# Side-chain changes in a minibinder against a carboxypeptidase-like regulatory domain-containing protein

The target is a carboxypeptidase-like regulatory domain-containing protein from Paraburkholderia unamae.

Target sequence: MSRTTRFYRSVTAASLFVLAASMHVASAQTTAGLPAVQGQNHVEYVTGGIGHDQALALRDAGHTWPLSLGFFGPQGDYLANVHVEITAANAQKLLQAESTGPYMLVKLQPGAYHVTARYEGNTQQKDITIPQGKNEAVSFRF

Starting minibinder sequence: DKAKKFLKEMKKEMSDEELKLALEFMKFIAKNIDEDQPLTPNSLKAYFDVFYKEYSKEKGDSKKKRKLMKKVKKKFLKIFRKVFKQ

Here is the predicted structure of the unmutated complex.
Amino acid sequence: MSRTTRFYRSVTAASLFVLAASMHVASAQTTAGLPAVQGQNHVEYVTGGIGHDQALALRDAGHTWPLSLGFFGPQGDYLANVHVEITAANAQKLLQAESTGPYMLVKLQPGAYHVTARYEGNTQQKDITIPQGKNEAVSFRF
Amino acid sequence: DKAKKFLKEMKKEMSDEELKLALEFMKFIAKNIDEDQPLTPNSLKAYFDVFYKEYSKEKGDSKKKRKLMKKVKKKFLKIFRKVFKQ
Repeated sequence: MSRTTRFYRSVTAASLFVLAASMHVASAQTTAGLPAVQGQNHVEYVTGGIGHDQALALRDAGHTWPLSLGFFGPQGDYLANVHVEITAANAQKLLQAESTGPYMLVKLQPGAYHVTARYEGNTQQKDITIPQGKNEAVSFRF
Repeated sequence: DKAKKFLKEMKKEMSDEELKLALEFMKFIAKNIDEDQPLTPNSLKAYFDVFYKEYSKEKGDSKKKRKLMKKVKKKFLKIFRKVFKQ
């Protein structure tokens, strides 16, 4: 019963947007790579993932960046506008940035960090350790 | 059925300018959505914010256009919650 109801609602929503897209057939397709890399306090980061090409690119690149952050709602739905703060264990502030999609990749040295994520008044903090020669993936679910 | 109700509510709640923008947004969603991703008020907000950023880069930005975009975002989400009960 719940599976049938969920399926029906998902199909109905997709059908609505497919119908609207048919009304505006002239849209040109765009290509997207990774979003532009940004810098703050000598920390490089990139954020995005709204759009299937960009999401795939960020998931793939996340395997090579020291820190990969993910931001999702209760249904695994993509979030954006998550406020992220990263401090080192010595309390040095390294990054204060807003996500522009479900992913944020951050280039950090090996070490211990405090990662705070805030979405629409809800705050979570996770303590992480980035090992030498390895990456760390962390998800926040709001 | 839900699609017809959604369009009816949009015509009721939106001006012609707002409707044009809302339809452009629906086209953006259709082009960019991963079919496996659930559509929720939260994901729609994320899609709208990226749409707004892209639209402003291509079509220019003004105080009136920013206000129009905010109105459309609010109305679109309200109607979505009403019709799809989320």

All structures and binding outcomes here are computed predictions, not measurements.

## D49E/V50I

The first mutant enlarges two side chains in helix 3 of the starting design, the initial reference. Binder Asp49 hydrogen-bonds to target Asn81, and binder Val50 rests against target Ile50. The mutant is predicted to bind more weakly. It cannot be placed reliably on the target, so its contacts are unknown. Each change adds only one carbon, which suggests that at least one site has little spare room.

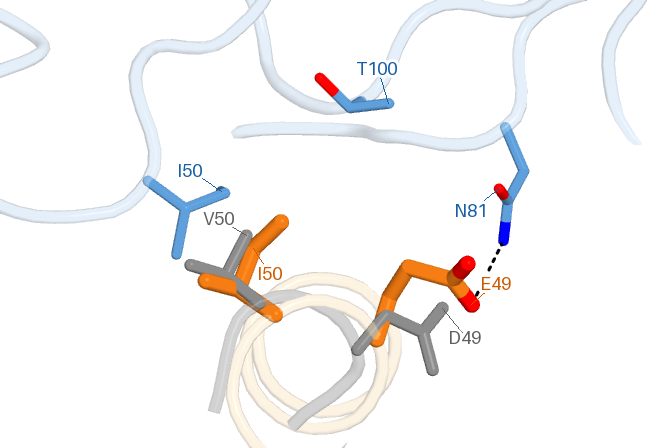
D49E/V50I near target Ile50, Asn81 and Thr100, with old side chains in gray, new ones in orange and target residues in blue. Each close-up shows one of several predicted models, with close polar atoms joined by dashes; a bond that most other predictions lack is treated as absent in the text.

## K27M/K85F

Two binder lysines become hydrophobic: Lys27 in helix 2, which lies against target His24, and Lys85 near the C-terminus, which has no lasting partner. Predicted affinity is lower. Met27 holds no contact, Phe85 only grazes target Gln75, and binder Phe84 loses target Leu16. The new side chains apparently bury too little surface to repay the lost packing.

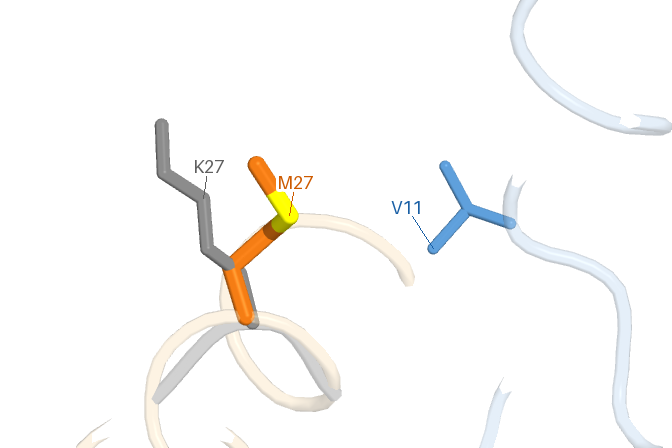
K27M and target Val11, with the reference overlaid on the mutant's pose.

## Q37F/F84L

Binder Gln37, in the loop between helices 2 and 3, contacts target Tyr78 and becomes aromatic. Binder Phe84 in helix 4, which covers target Ala13 and Leu16, shrinks to leucine. The predicted effect is negative, and no dependable binding mode emerges. Crowding in the loop or reduced hydrophobic coverage could be responsible.

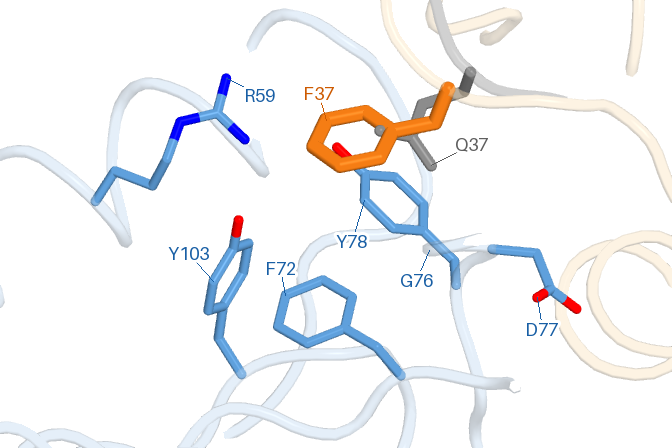
Q37F among target residues including Arg59, Asp77 and Tyr78.

## N32L/L44F

Leucine replaces binder Asn32, which ends helix 2 against target Gly51 and shares a backbone hydrogen bond with target His52. Phenylalanine replaces binder Leu44 in helix 3, which just reaches target Phe17. This pair is predicted to be severely damaging. The modelled placement is uncertain, but either change might disturb the close approach that backbone pairing requires.

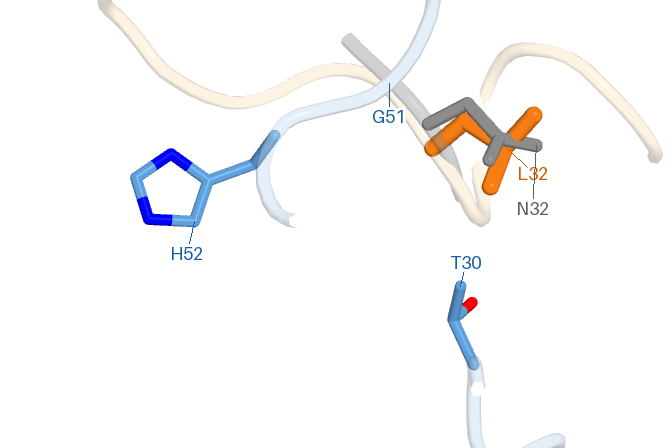
N32L beside target Thr30, Gly51 and His52.

## A46T/F76H

Binder Ala46 in helix 3 fits against target Ile50 and Ala80, while binder Phe76 in helix 4 meets target Phe17. With threonine and histidine in their places, predicted affinity is much lower. The complex is too uncertain to show why. A branched threonine may not fit where a methyl group does, and polar histidine is probably a poorer partner for Phe17.

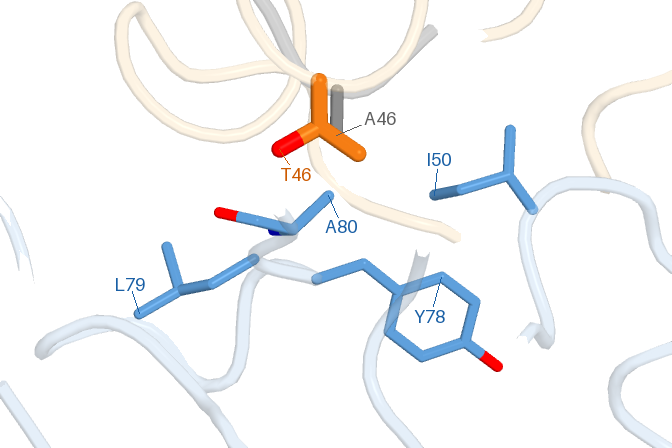
A46T overlaid on the reference pose, with target Ile50, Tyr78, Leu79 and Ala80.

## Q37F/L44N

Phenylalanine again replaces binder Gln37 beside target Tyr78, this time with asparagine for binder Leu44, at the edge of target Phe17. The mutant is predicted to bind far more weakly and has no well-defined orientation. The drop exceeds that of Q37F/F84L, hinting that Leu44 matters despite its marginal contact, perhaps by supporting the binder's own fold.

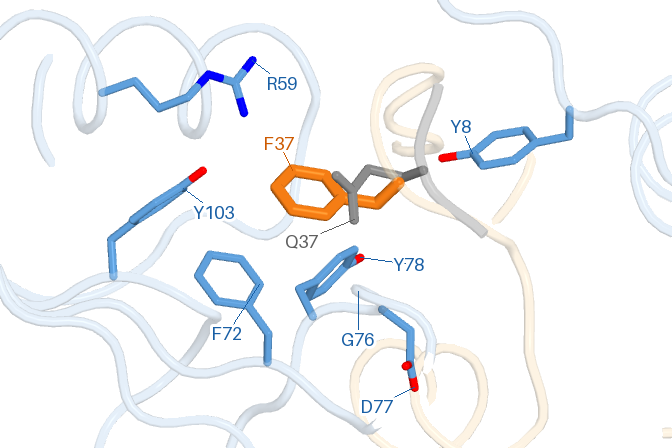
Q37F with nearby target residues, including Tyr8, Phe72 and Tyr78.

## E35P/Q37S

Both changes fall in the binder's central loop, where Glu35 has no persistent contact and Gln37 leans on target Tyr78. The pair is predicted to be advantageous, and this mutant becomes the reference.

The binder shifts, setting Pro35 against target His52, while Ser37 stays on Tyr78 and hydrogen-bonds to its backbone. Binder Asp36 gains a salt bridge to target Arg59, and binder Asn42 a hydrogen bond to target Asp77, although binder Asn32 loses its backbone bond to His52. Proline may stiffen the loop while the short serine lets it approach more closely, but their contributions cannot be separated.

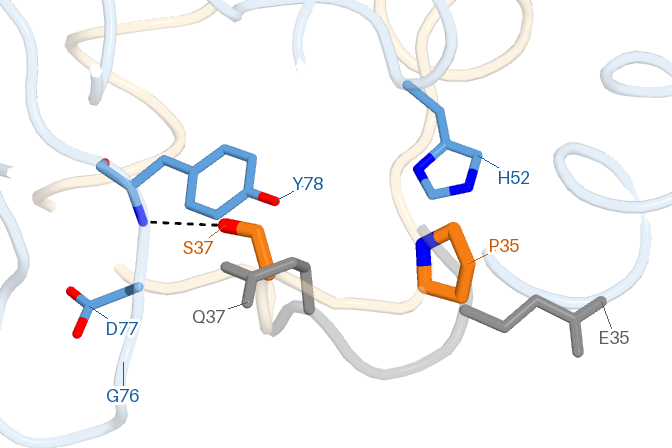
E35P/Q37S with target His52, Gly76, Asp77 and Tyr78.

## L7W/P38N

Binder Leu7 in helix 1, which has no regular target partner, becomes tryptophan. Binder Pro38, a loop residue touching target Asp77, becomes asparagine. The predicted effect is strongly negative, leaving no trustworthy arrangement of the chains. Removing proline could loosen the loop, or the large indole could disrupt helix packing.

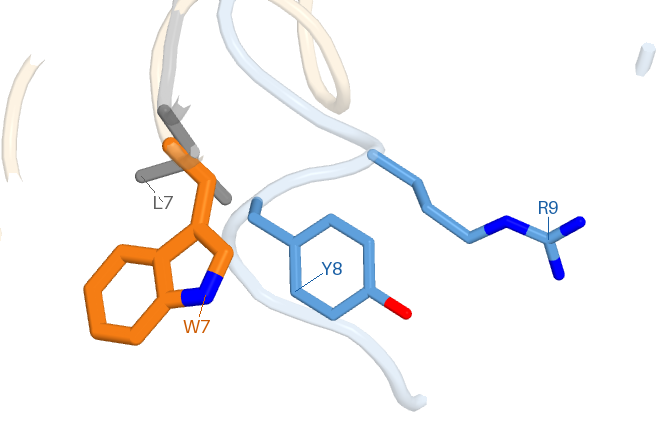
L7W near target Tyr8 and Arg9.

## L7R/T40I

Here the unengaged binder Leu7 becomes arginine, and isoleucine replaces loop residue Thr40, which sits against target Asp77 and hydrogen-bonds to it. Much weaker binding is predicted. The binder adopts a different pose, with its Ile40 on target Gly51 and His52 and its Arg7 against target Arg9 and Thr12. Isoleucine has no hydroxyl to offer Asp77, and the arginines bring like charges together, so both changes plausibly contribute.

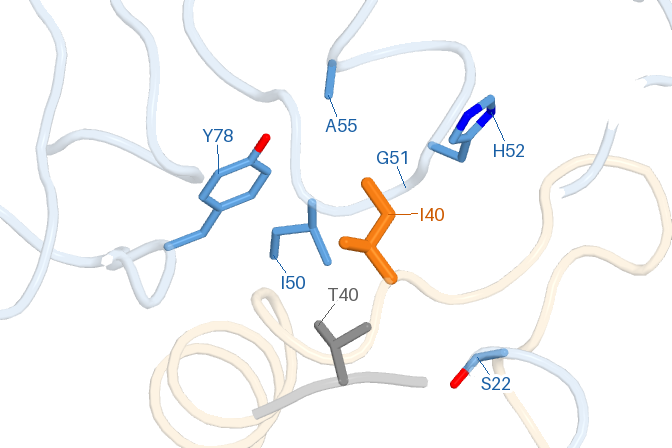
T40I near target Gly51, His52 and Tyr78, with the reference overlaid on the mutant's pose.

## D1E/Q86R

These changes alter the binder's ends, where Asp1 makes no sustained contact and Gln86 brushes target Gln75. Predicted affinity is lower than for the reference. Neither new residue engages the target consistently, and the contacts offer little explanation.

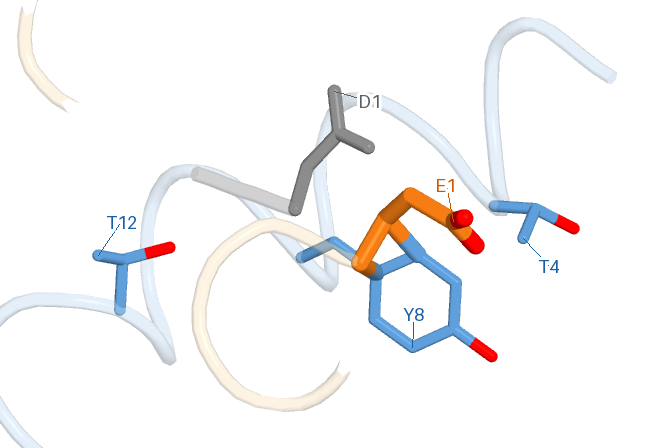
D1E with target Thr4, Tyr8 and Thr12.

## A3Y/L23D

Tyrosine replaces binder Ala3 in helix 1, and aspartate replaces Leu23 in helix 2. Neither original residue maintains a target contact in the reference. The changes are predicted to be tolerated, with about the same affinity, and are not kept. In a shifted pose, Tyr3 reaches target Ala13 and Phe17, while Asp23 has no partner. The added packing may be worth little, or may be offset by aspartate's poor fit in a helix.

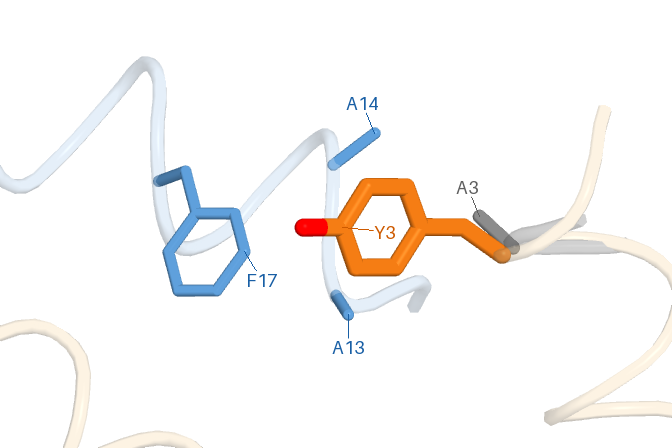
A3Y beside target Ala13, Ala14 and Phe17, with the reference overlaid on the mutant's pose.

## I29V/I33F

Binder Ile29 in helix 2, which lacks a stable contact in the reference, is shortened to valine. Binder Ile33, a loop residue on target Ala20, becomes phenylalanine. The mutant is predicted to bind more tightly, and both changes carry forward.

The pose adjusts so that Val29 meets target Phe17, whereas Phe33 only skims target His52. Binder Phe6 and Met26 gain contact with target Leu16, and binder Leu39 with target Ala13, while binder Asn42 loses its bond to target Asp77. The benefit may come from better seating along the hydrophobic target helix, though neither change can be credited alone.

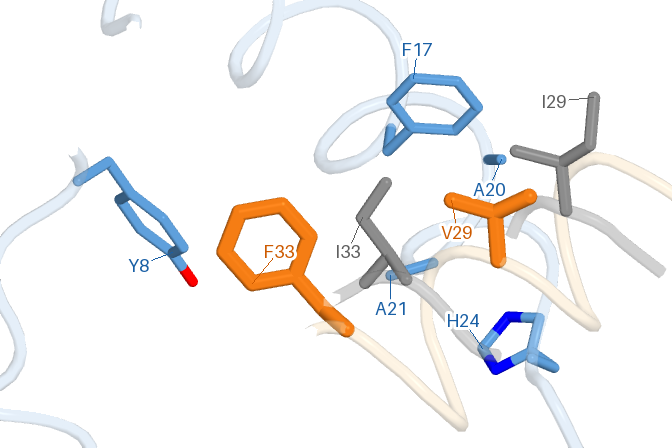
I29V/I33F with target residues including Phe17, Ala20 and Ala21.

## F33N/P35L

In the binder loop, Phe33 lightly touches target His52 and Pro35 rests on it. Exchanging them for asparagine and leucine is predicted to be highly damaging. The binder moves, leaving Asn33 at the fringe of His52 and Leu35 without a partner. Binder Asp34 leaves His52 and takes over the salt bridge to target Arg59 from Asp36, while binder Asn32 regains its backbone bond. This rearrangement is consistent with proline helping to shape the loop.

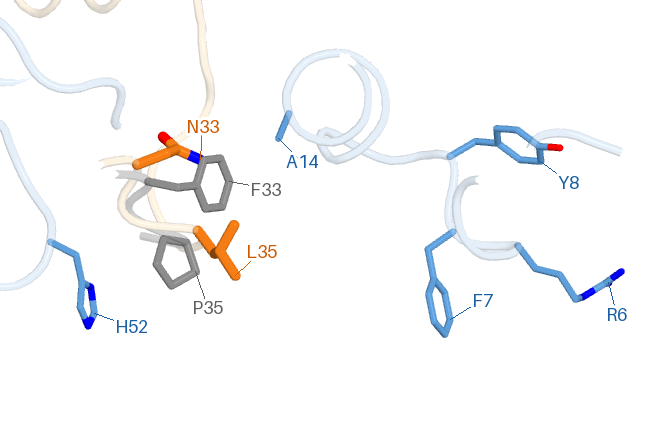
F33N/P35L with target residues including Tyr8, Ala14 and His52.

## S37W/F76M

Tryptophan replaces binder Ser37, which bonds to the backbone of target Tyr78, and methionine replaces binder Phe76, a partner of target Phe17. Predicted affinity is far lower, and the binder's position is unresolved. Tryptophan removes the hydroxyl and may crowd the loop, while flexible methionine may cover Phe17 less well than a ring.

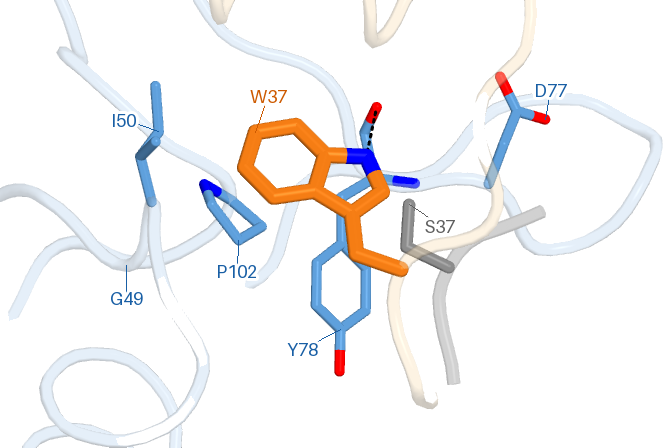
S37W among target residues including Ile50, Asp77 and Tyr78.

## E24K/M26Q

In binder helix 2, Glu24 has no lasting contact and has its charge reversed. Met26, which spans target Leu16, Phe17 and Ala20, becomes glutamine. The predicted effect is roughly neutral, so the reference stands. Lys24 finds no partner, and Gln26 only brushes Leu16. Binder Leu44 also loses target Phe17, and binder Asp49 its bond to target Asn81. The contacts do not explain why these losses cost so little.

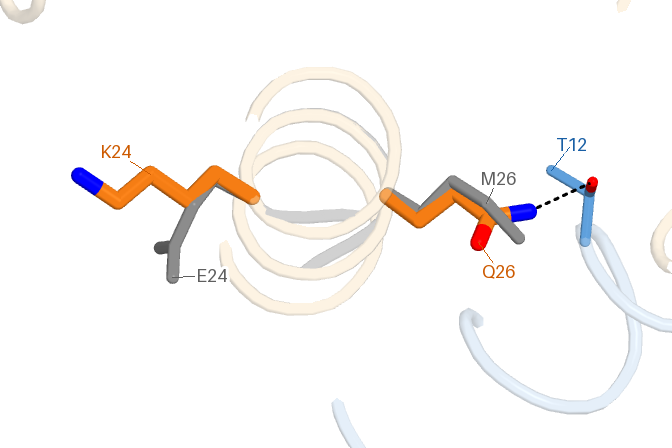
E24K/M26Q and target Thr12, with the reference overlaid on the mutant's pose.

## M26Q/D49S

Glutamine again replaces binder Met26 on the hydrophobic target helix, now with serine for binder Asp49, the hydrogen-bond partner of target Asn81. Predicted affinity is higher, making this mutant the reference. Gln26 lies against target Phe17 and Ser49 keeps the bond to Asn81, although binder Phe80 loses target Ala13.

Serine may provide that bond without the cost of stripping water from a charged group. Comparison with E24K/M26Q points toward D49S but does not isolate it, since E24K could mask a benefit from Gln26.

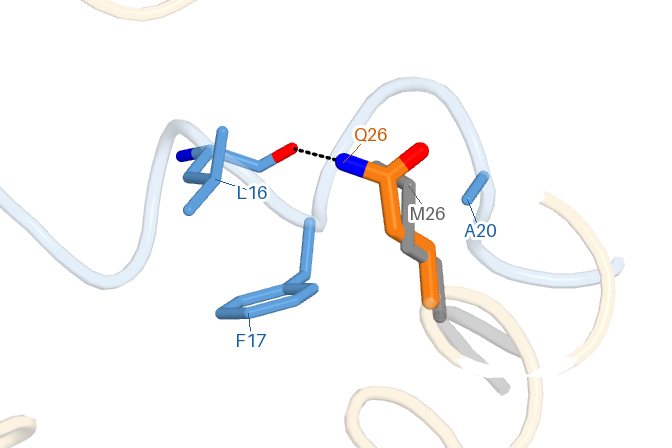
M26Q beside target Leu16, Phe17 and Ala20.

## F6E/S37E

Glutamate replaces both binder Phe6, which contacts target Leu16 from helix 1, and binder Ser37, which bonds to the backbone of target Tyr78. The mutant is predicted to bind much more weakly. Glu6 disengages, and Glu37 touches Tyr78 without the hydrogen bond. Binder Asp34 and Pro35 lose their packing against target Tyr78 and His52, respectively, and the salt bridge to target Arg59 disappears. A carboxylate probably suits Leu16 poorly, and the longer residue at 37 may displace the loop.

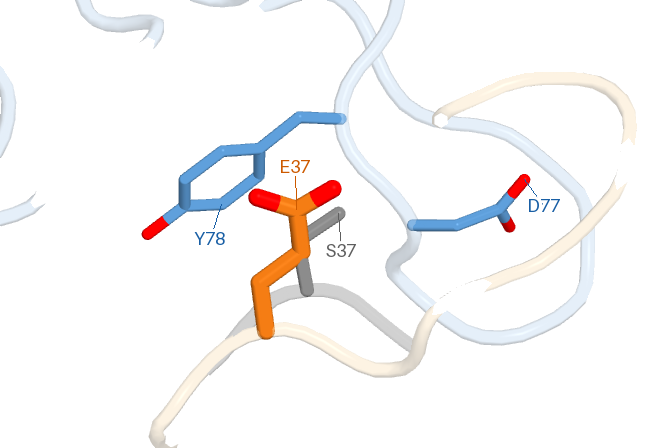
S37E beside target Asp77 and Tyr78.

## The final design and what the predictions favor

The best design overall is M26Q/I29V/I33F/E35P/Q37S/D49S. Its complex is modelled with confidence, and it is predicted to bind far more tightly than the starting design.

Final sequence: DKAKKFLKEMKKEMSDEELKLALEFQKFVAKNFDPDSPLTPNSLKAYFSVFYKEYSKEKGDSKKKRKLMKKVKKKFLKIFRKVFKQ

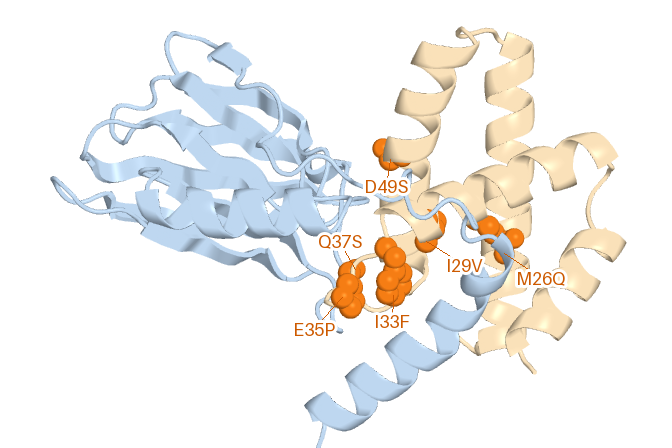
The whole final complex, with the target in pale blue, the binder in pale orange and side chains that differ from the start as orange spheres.

Because all changes come in pairs, preferences at single positions are inferences. Against the target helix from Ala13 to Ala21, the predictions favor a mostly hydrophobic face. Binder Phe6, Phe80 and Phe84 cover target Leu16, while binder Val29, Ala30, Leu39 and Phe76 surround target Phe17. Neutral, polar glutamine is also accommodated at binder position 26.

In the central loop, they favor a constrained backbone with short polar side chains. Binder Pro35 and Pro38 rest on target His52 and Asp77, respectively. Binder Asp34 hydrogen-bonds to target His52 and Tyr78, and binder Asp36 pairs with target Arg59. The binder's Ser37 and Thr40 bond to the Tyr78 backbone and to Asp77, respectively.

Along helix 3, they favor compact residues: binder Ala46 and Val50 against target Ile50, and a small hydrogen-bonding residue at 49 facing target Asn81. Binder Asn42 and Lys45 add polar links to target Tyr119 and Glu120.

The predictions argue against bulky or long acidic side chains at binder position 37, removal of the loop prolines or the Thr40 hydroxyl, and enlargement at 46, 49 or 50. They also disfavor mutants that place charge against target Leu16 or replace binder Leu7, Asn32, Leu44 or Phe76.